Designing an antibody Fv against Selenoprotein M

The target is Selenoprotein M from Cimicoidea, whose residues appear below without a prefix: MQAVFHLIALILLHAHASLQDEPDIEGVAFAEVQSCQGCQLRGLPEVKSFIFEDVPLYGENVVFKKVQGAPPELILYDGENKELKRIALREYTRRGCNELMELYGFKKREKSEL

The starting Fv, with heavy (H:) and light (L:) chains each numbered sequentially: VH: EVQLVQSGAEVKKPGASVKVSCKASGYTSTFRWLYWVRQAPGQGLEWIGEIEAGSGRTNFNEKFKSRATLTVDTSTSTAYLELSSLRSEDTAVYYCARQQPKNYWGQGTLVTVSS VL: DIQMTQSPSSLSASVGDRVTITCKASQNIYSYLAWFQQKPGKAPKGLIRSATSLRSGVPSRFSGSGSGTDFTLTISSLQPEDFATYYCQQYGDLPLTFGQGTKVEIK

Modelled complex:
């Protein structure tokens, strides 16, 4: 019990200064998914499904931006539009892409239908 | 609050060039993508192109690609559209816009091309 | 280029009416459609993105629906301040293209 508390306290203490670990969730406000429509998505059907079927469901803080010739990437911004992180999506599954979005605090809108 | 403030109205002769500025002011002056859209008198909206501030990458409507130049000066938070070889058909209100985090549009710049 | 066709080109309606504007894309744009409102002499204002997502600060009487090629903007109870021209815009493919506009007049 004490060791877990000290570890949690140490993690929280470093969260505001600088994180070396994956979850620098603090400050992430916006996400942009960049890709070409076709050329870099051949052979990546799960990433393509994420881009065209899932991304629109994430509300106004998540956008798709078509960029000619671009590989599929997830870019994370702070509330002042400063780029915080850029993640290549080529190696991700559709589920993996959505889990990555949730990790950084983005949630899909629920449909009001069944 | 962010405002996009554009340069004033211009009157140009055919064949000339025009350079319209768009300055972001306020707390979040950093662009991600800045869009340029025009509207001829009594007409609809036409997308000219867009620029990503950090990279300088652009997407253009092919109709304008040979005559339009988009730039961003990040030190002054100012974007520019330069349109060359002007024709009377280029008479329009030119808007800059930002879609993220919120939808912001400049007030528009009337460019009139006439002899 | 993806053509965006709006219907109707103009309409007249009374305060309180339900108004429906349609937008048809010449190719599949998935849900990558935005709606804009423009009042005379003013810059456009974004209403909806991703076909259905209401932008913050936009009254809840506005809603969007559709995916693929057929999209609808609905105003559930028209108000006097809703007199404007409405544009759809696709952003699923380059170049970005607008519909021709729908002028809404209030009787």
């Amino acid at each position: 019990m004490q060791a877990v508390f000290h570890l949690i306290a140490l993690i929280l203490l470093h969260a505001h200064a600088s994180l070396q670990d994956e979850p620098d969730i603090e400050g992430v406000a916006f996400a942009e998914v960049q890709s070409c429509q076709g050329c870099q998505l051949r052979g990546l059907p799960e990433v393509k499904s994420f881009i065209f079927e899932d991304v629109p469901l994430y509300g106004e803080n998540v956008v798709f931006k078509k960029v000619q010739g671009a590989p599929p990437e997830l870019i994370l911004y702070d509330g002042e539009n400063k780029e915080l992180k850029r993640i290549a999506l080529r190696e991700y599954t559709r589920r993996g892409c959505n889990e990555l979005m949730e990790l950084y605090g983005f949630k899909k809108r629920e449909k009001s239908e069944l | 609050e962010v405002q996009l403030v554009q340069s004033g109205a211009e009157v140009k002769k055919p064949g000339a060039s025009v350079k319209v500025s768009c300055k972001a002011s306020g707390y979040t002056s950093t662009f991600r993508w800045l869009y340029w859209v025009r509207q001829a008198p009594g007409q609809g909206l036409e997308w000219i192109g867009e620029i990503e501030a950090g990279s300088g990458r652009t997407n253009f409507n092919e109709k304008f690609k040979s005559r339009a130049t988009l730039t961003v000066d990040t030190s002054t938070s100012t974007a520019y559209l330069e349109l060359s070889s002007l024709r009377s058909e280029d008479t329009a209100v030119y808007y800059c816009a930002r879609q993220q985090p919120k939808n912001y549009w400049g007030q528009g710049t009337l460019v009139t091309v006439s002899s | 280029d993806i053509q965006m066709t709006q219907s109707p080109s103009s309409l007249s309606a009374s305060v309180g009416d339900r108004v429906t504007i349609t937008c048809k894309a010449s190719q599949n744009i998935y849900s990558y459609l935005a709606w804009f409102q423009q009042k005379p002499g003013k810059a456009p204002k974004g209403l909806i993105r991703s076909a259905t997502s209401l932008r913050s600060g936009v009254p809840s009487r506005f809603s969007g629906s559709g995916s693929g090629t057929d999209f609808t903007l609905t105003i559930s109870s028209l108000q006097p301040e809703d007199f404007a021209t409405y544009y759809c815009q696709q952003y699923g493919d380059l170049p970005l293209t607008f519909g021709q506009g729908t002028k809404v007049e209030i009787k």

All structures and effects on binding here are computed predictions rather than measurements.

Problem 1. Is H:Glu52→Leu + L:Leu94→Glu bad news for predicted binding?

Solution. No, the predicted news is neutral, and the starting design remains the template. In CDR-H2, H:Glu52 hydrogen-bonds to Gln34 but sits near the like-charged Glu32. Leucine sheds both the bond and the repulsion and rests against Tyr77. In CDR-L3, glutamate gives up most of the contact that L:Leu94 makes with Lys66. The pose shifts, with H:Arg57 leaving Gln34 for Glu32 and Tyr77, so gains and losses may cancel.

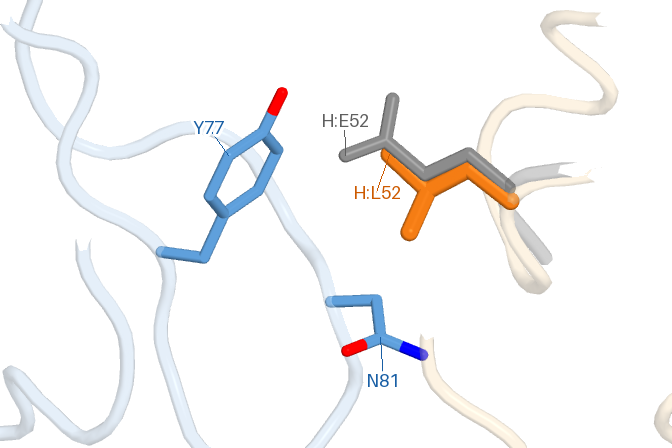
H:Glu52→Leu near Tyr77 and Asn81, with the old binder laid onto the new pose, the old side chain gray, the new one orange and target residues blue. Only one of the repeated predictions is pictured each time, with dashes for its possible hydrogen bonds; the text follows the consensus of the predictions, so the two can differ.

Problem 2. Assume H:Gln100→Phe is introduced. Is binding predicted to drop?

Solution. No, it is predicted to rise, and this design becomes the template. H:Gln100 in CDR-H3 lies against Val63 alone, whereas phenylalanine spreads across Phe30, Ala31, Asn61, Val62 and Val63. A broad nonpolar ring probably suits this largely hydrophobic strand surface better than a polar amide does. The gain comes even though H:Arg32 loses its salt bridge to Glu32.

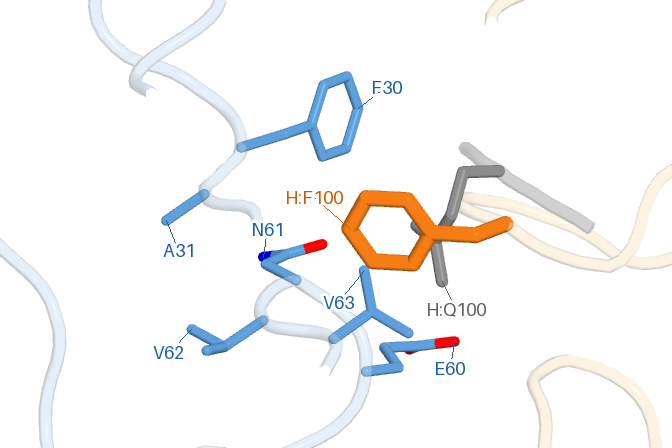
H:Gln100→Phe beside Phe30, Ala31, Asn61, Val62 and Val63.

Problem 3. If H:Phe100→Thr + L:Gly92→Gln were made, would predicted binding suffer?

Solution. Yes, it is predicted to suffer, so the template stays. Threonine keeps only Val63 from the patch that the ring covers. In CDR-L3, glutamine replaces a glycine that merely grazes the target, adding hydrogen bonding to Gln37 and contact with Phe52. The lost hydrophobic cover likely outweighs these additions, though the round does not separate the substitutions.

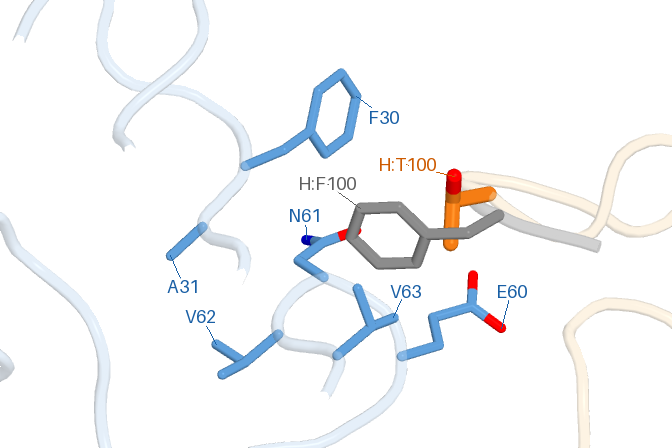
H:Phe100→Thr beside Phe30, Ala31, Asn61, Val62 and Val63.

Problem 4. Does H:Trp33→Thr + L:Tyr30→Ala + L:Ser31→Val undermine the template's predicted binding?

Solution. Yes, the predicted loss is large, and the template is kept. In the template, H:Trp33 of CDR-H1 hydrogen-bonds to Glu32 and lies on Lys65 and Val67, while L:Tyr30 and L:Ser31 of CDR-L1 meet the helical residues Phe52 and Pro56. The variant cannot be placed reliably, so its contacts are unknown. Removing aromatic surface from both chains is a plausible cause, but no single substitution can be blamed.

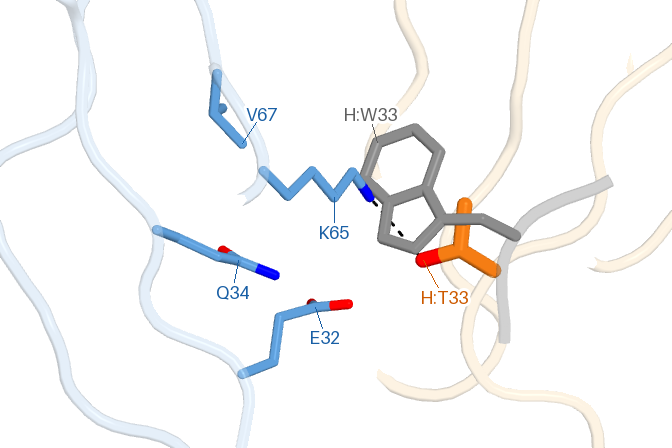
H:Trp33→Thr with Glu32, Gln34, Lys65 and Val67.

Problem 5. Does L:Ser31→Ala reduce predicted binding?

Solution. No, predicted binding holds, and the template is unchanged. Alanine sits against Pro56 just as serine does. A proline ring offers nonpolar contact and no hydrogen-bonding partner, so the serine hydroxyl appears dispensable. Elsewhere, L:Ser56 loses a hydrogen bond to Glu60 at no evident cost.

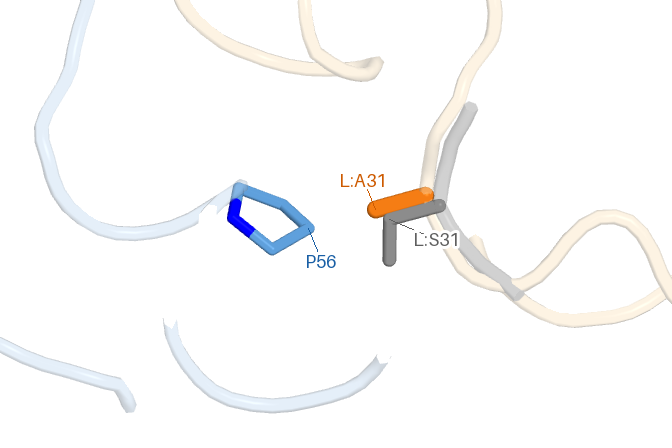
L:Ser31→Ala next to Pro56.

Problem 6. Is H:Thr28→Gly bad news for binding in the prediction?

Solution. No, it is predicted to make little difference, and it is not adopted. H:Thr28 in CDR-H1 only brushes Glu80. With glycine there, the backbone at both this position and H:Thr30 hydrogen-bonds to Asn81. Such bonds to a target loop may be worth little, perhaps because they merely replace bonds to water.

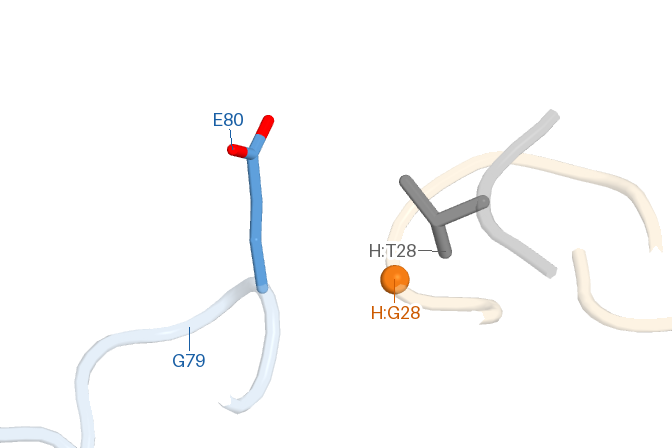
H:Thr28→Gly near Gly79 and Glu80.

Problem 7. Assume H:Phe100→Met + L:Tyr32→Leu is introduced. Is binding predicted to drop?

Solution. Yes, it is predicted to drop sharply, and the template stands. H:Phe100 covers the patch around Phe30 and Val63. L:Tyr32 in CDR-L1 nestles against Phe52, Pro56 and Phe64 and hydrogen-bonds to the backbone of Ile51. No trustworthy pose emerges for the variant. Both replacements are hydrophobic, which suggests that ring shape or the tyrosine hydroxyl matters at one or both sites.

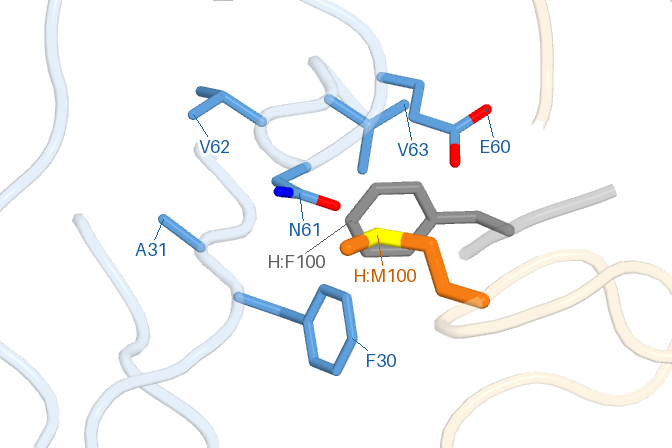
H:Phe100→Met with Phe30, Ala31, Asn61, Val62 and Val63.

Problem 8. If L:Ser31→Ala + L:Thr52→Ser were made, would predicted binding suffer?

Solution. No, it is expected to hold steady, and neither substitution is kept in this round. Alanine again preserves the Pro56 contact. In CDR-L2, serine hydrogen-bonds to Arg109 as threonine does, so the hydroxyl seems to do the work and the methyl group little.

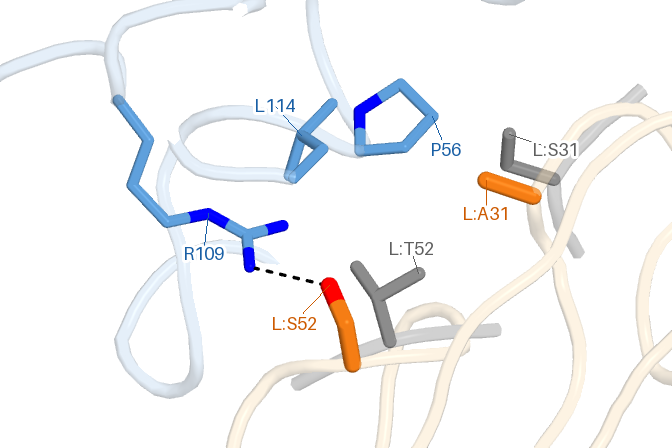
L:Ser31→Ala + L:Thr52→Ser with Pro56, Arg109 and Leu114.

Problem 9. Does L:Tyr30→Trp + L:Tyr91→Lys undermine the template's predicted binding?

Solution. No, the variant is predicted to keep pace, and the template stays. Tryptophan retains the tyrosine's contact with Phe52 and also reaches Gln37. L:Tyr91 in CDR-L3 hardly meets Phe64, and lysine finds no lasting partner. Hydrogen bonds from L:Arg49 and L:Ser56 to Glu60 disappear, possibly offsetting any benefit of the larger ring.

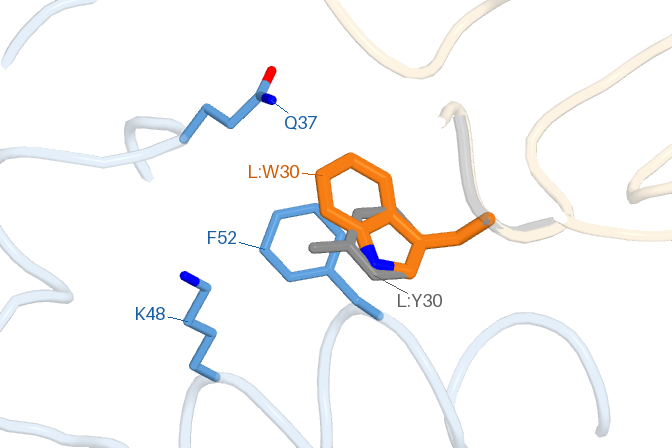
L:Tyr30→Trp beside Gln37, Lys48 and Phe52.

Problem 10. Does H:Glu52→Asn reduce predicted binding?

Solution. Yes, predicted binding falls, and the template keeps glutamate. Asparagine removes the like charge near Glu32, but it is shorter and makes no stable contact. The hydrogen bonds to Gln34 from this position and from H:Arg57 both vanish. The leucine variant of the first round loses them too without a penalty, but it gains other contacts, so the trouble here may be that nothing replaces them.

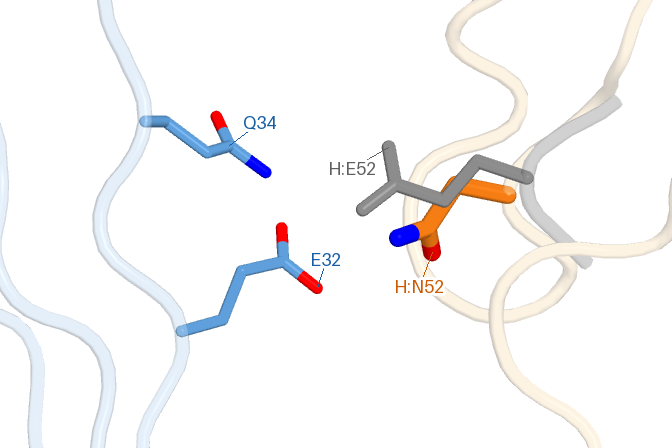
H:Glu52→Asn near Glu32 and Gln34.

Problem 11. Is H:Lys102→Arg + L:Ser53→Thr bad news for predicted binding?

Solution. No, it is good news: predicted binding rises, and both substitutions enter the template. H:Lys102 in CDR-H3 has no regular partner, whereas arginine lies along Glu60 and hydrogen-bonds to Asn61. In CDR-L2, threonine settles onto Gly59 and Glu60, which serine only skims. The longer reach of arginine and the added methyl of threonine plausibly tighten the fit around this acidic loop, though their shares are unknown.

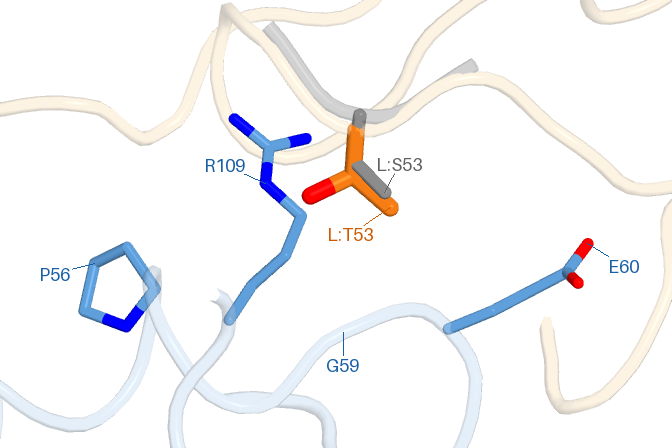
L:Ser53→Thr with Pro56, Gly59, Glu60 and Arg109.

Problem 12. Assume L:Thr52→Ser + L:Arg55→Leu + L:Gly92→Val is introduced. Is binding predicted to drop?

Solution. No, it is predicted to rise, and all three are carried forward. Serine keeps the hydrogen bond to Arg109. In CDR-L2, leucine trades the salt bridge between L:Arg55 and Glu60 for packing against that residue, and H:Arg102 forms a salt bridge to Glu60 in the resulting design. Valine puts a nonpolar side chain against Phe52, where glycine has none to offer. Elsewhere, H:Trp33 loses its hydrogen bond to Glu32, and H:Glu52 no longer crowds that charge. Since the serine is part of a neutral pair in the eighth round, leucine, valine or both are the likelier source of the gain.

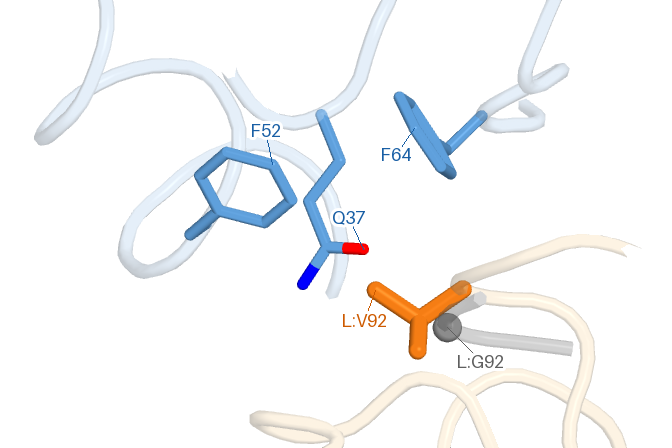
L:Gly92→Val beside Gln37, Phe52 and Phe64.

Problem 13. If H:Arg57→Tyr + L:Val92→Gly were made, would predicted binding suffer?

Solution. Yes, it is predicted to weaken, and the template is retained. H:Arg57 in CDR-H2 now rests on Val67, and tyrosine fails to hold any contact. Returning to glycine removes the packing against Phe52. This fits a useful role for L:Val92, but the loss at Val67 could also explain the result.

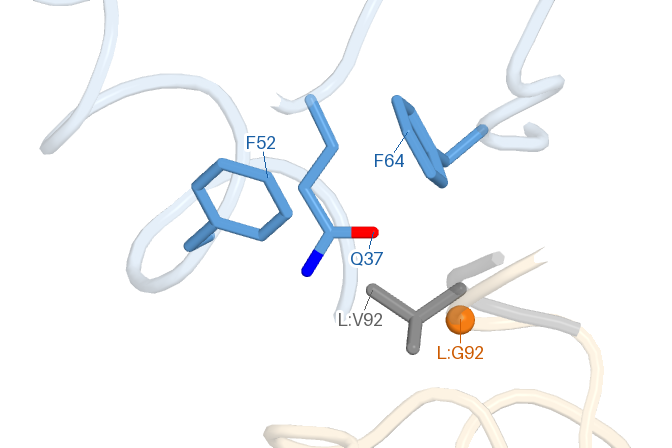
L:Val92→Gly beside Gln37, Phe52 and Phe64.

Problem 14. Does H:Arg32→Trp + L:Arg49→Trp undermine the template's predicted binding?

Solution. Yes, it undermines predicted binding badly, so both arginines stay. In CDR-H1, tryptophan still lies against Tyr77 but lacks the hydrogen bond that H:Arg32 makes to it. The framework residue L:Arg49 hydrogen-bonds to the Glu60 backbone, while its replacement only glances off Val63. H:Arg102 and L:Leu55 also lose their packing on Glu60. A rigid, bulky ring may disrupt the fit around this loop, although either substitution could contribute.

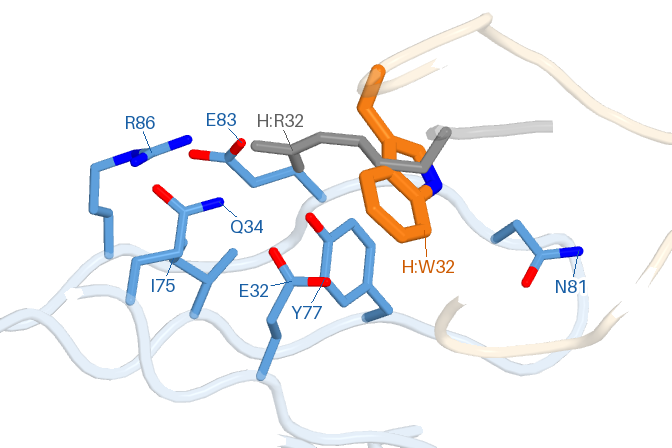
H:Arg32→Trp among Glu32, Gln34, Tyr77, Asn81 and Glu83.

Problem 15. Does H:Tyr35→Pro reduce predicted binding?

Solution. No, predicted binding stays about level, and the template keeps tyrosine. H:Tyr35 in CDR-H1 hydrogen-bonds to Lys65, whereas proline makes no sustained contact. The bond may be expendable because H:Glu50 and H:Trp33 also engage Lys65. Proline can disturb a strand, however, and this result does not establish that the antibody would fold as well.

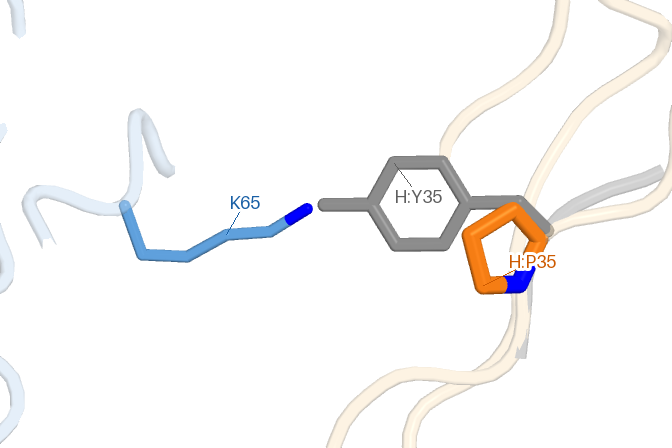
H:Tyr35→Pro next to Lys65.

Problem 16. Is H:Trp33→Ser + H:Phe100→Ile + L:Thr53→Asp bad news for predicted binding?

Solution. Yes, predicted binding suffers greatly, and none is adopted. Serine exchanges the tryptophan's packing on Lys65 for a hydrogen bond, and H:Tyr35 loses its own bond to that lysine. Isoleucine abandons the whole patch around Phe30 and Val63, just grazing Glu32. Aspartate keeps Gly59 and forms a salt bridge with Arg109 but leaves Glu60. The new polar contacts apparently cannot make up for the lost packing, though the damage cannot be apportioned.

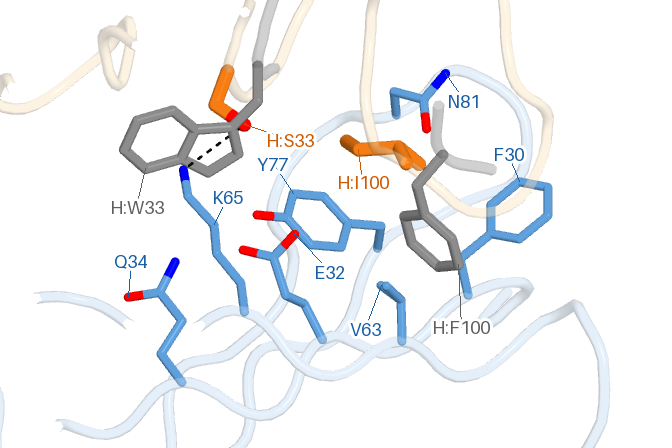
H:Trp33→Ser + H:Phe100→Ile with Phe30, Glu32, Val63 and Lys65.

Problem 17. Assume L:Tyr32→Arg is introduced. Is binding predicted to drop?

Solution. Yes, it is predicted to fall steeply, and the template is unchanged. Arginine keeps neither the tyrosine's packing against Phe52, Pro56 and Phe64 nor its hydrogen bond to the Ile51 backbone. The pose shifts, and H:Phe100 slips off Phe30 and Ala31, while new polar contacts from CDR-H1 to Glu32 and Asn81 fail to compensate. As the only substitution, it shows that this position matters, probably because a flat ring fits the nonpolar site far better than a flexible, charged chain.

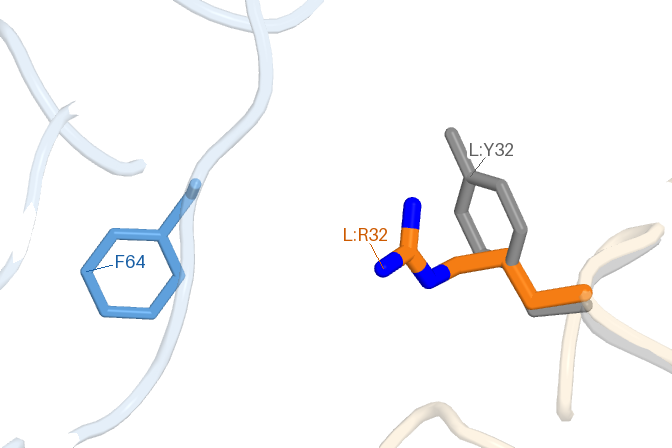
L:Tyr32→Arg near Phe64, with the old binder laid onto the new pose.

The best design is the template from the twelfth round, carrying H:Gln100→Phe + H:Lys102→Arg + L:Thr52→Ser + L:Ser53→Thr + L:Arg55→Leu + L:Gly92→Val. It is predicted to bind far better than the starting Fv, with a confidently modelled interface.

Its sequence is: VH: EVQLVQSGAEVKKPGASVKVSCKASGYTSTFRWLYWVRQAPGQGLEWIGEIEAGSGRTNFNEKFKSRATLTVDTSTSTAYLELSSLRSEDTAVYYCARQFPRNYWGQGTLVTVSS VL: DIQMTQSPSSLSASVGDRVTITCKASQNIYSYLAWFQQKPGKAPKGLIRSASTLLSGVPSRFSGSGSGTDFTLTISSLQPEDFATYYCQQYVDLPLTFGQGTKVEIK

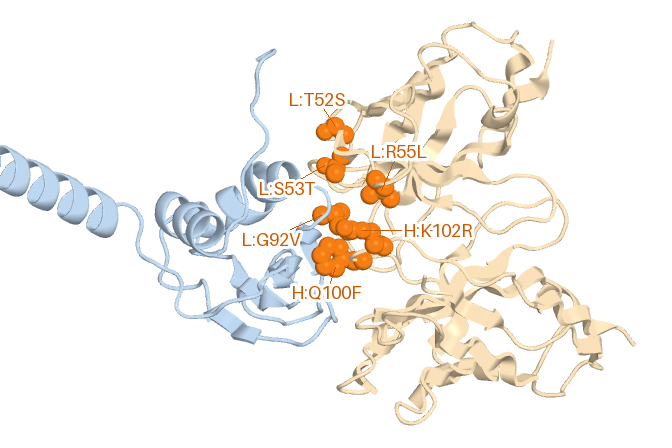
The whole final complex, with the target pale blue, the binder pale orange and side chains that differ from the start as orange spheres.

Against this target, the predictions favor two aromatic anchors, each supported by a single substitution: H:Phe100 on the strand surface around Phe30 and Val63, and L:Tyr32 among Phe52, Pro56 and Phe64. With evidence only from combined substitutions, they also favor enclosing the Glu60 loop with H:Arg102, L:Arg49, L:Thr53 and L:Leu55, placing nonpolar L:Val92 against Phe52, and keeping H:Trp33 on Lys65 and H:Arg32 on Tyr77. The salt bridges from H:Glu50 to Lys65 and from L:Asp93 to Lys66 appear in both the starting and final models but are untested.

The predictions tolerate serine or alanine at L:31, either small hydroxyl side chain at L:52, and either tyrosine or tryptophan at L:30. They disfavor asparagine at H:52, the paired exchange of H:Arg32 and L:Arg49 for tryptophan and, most consistently, any design that gives up either aromatic anchor, even when it gains hydrogen bonds or a salt bridge elsewhere.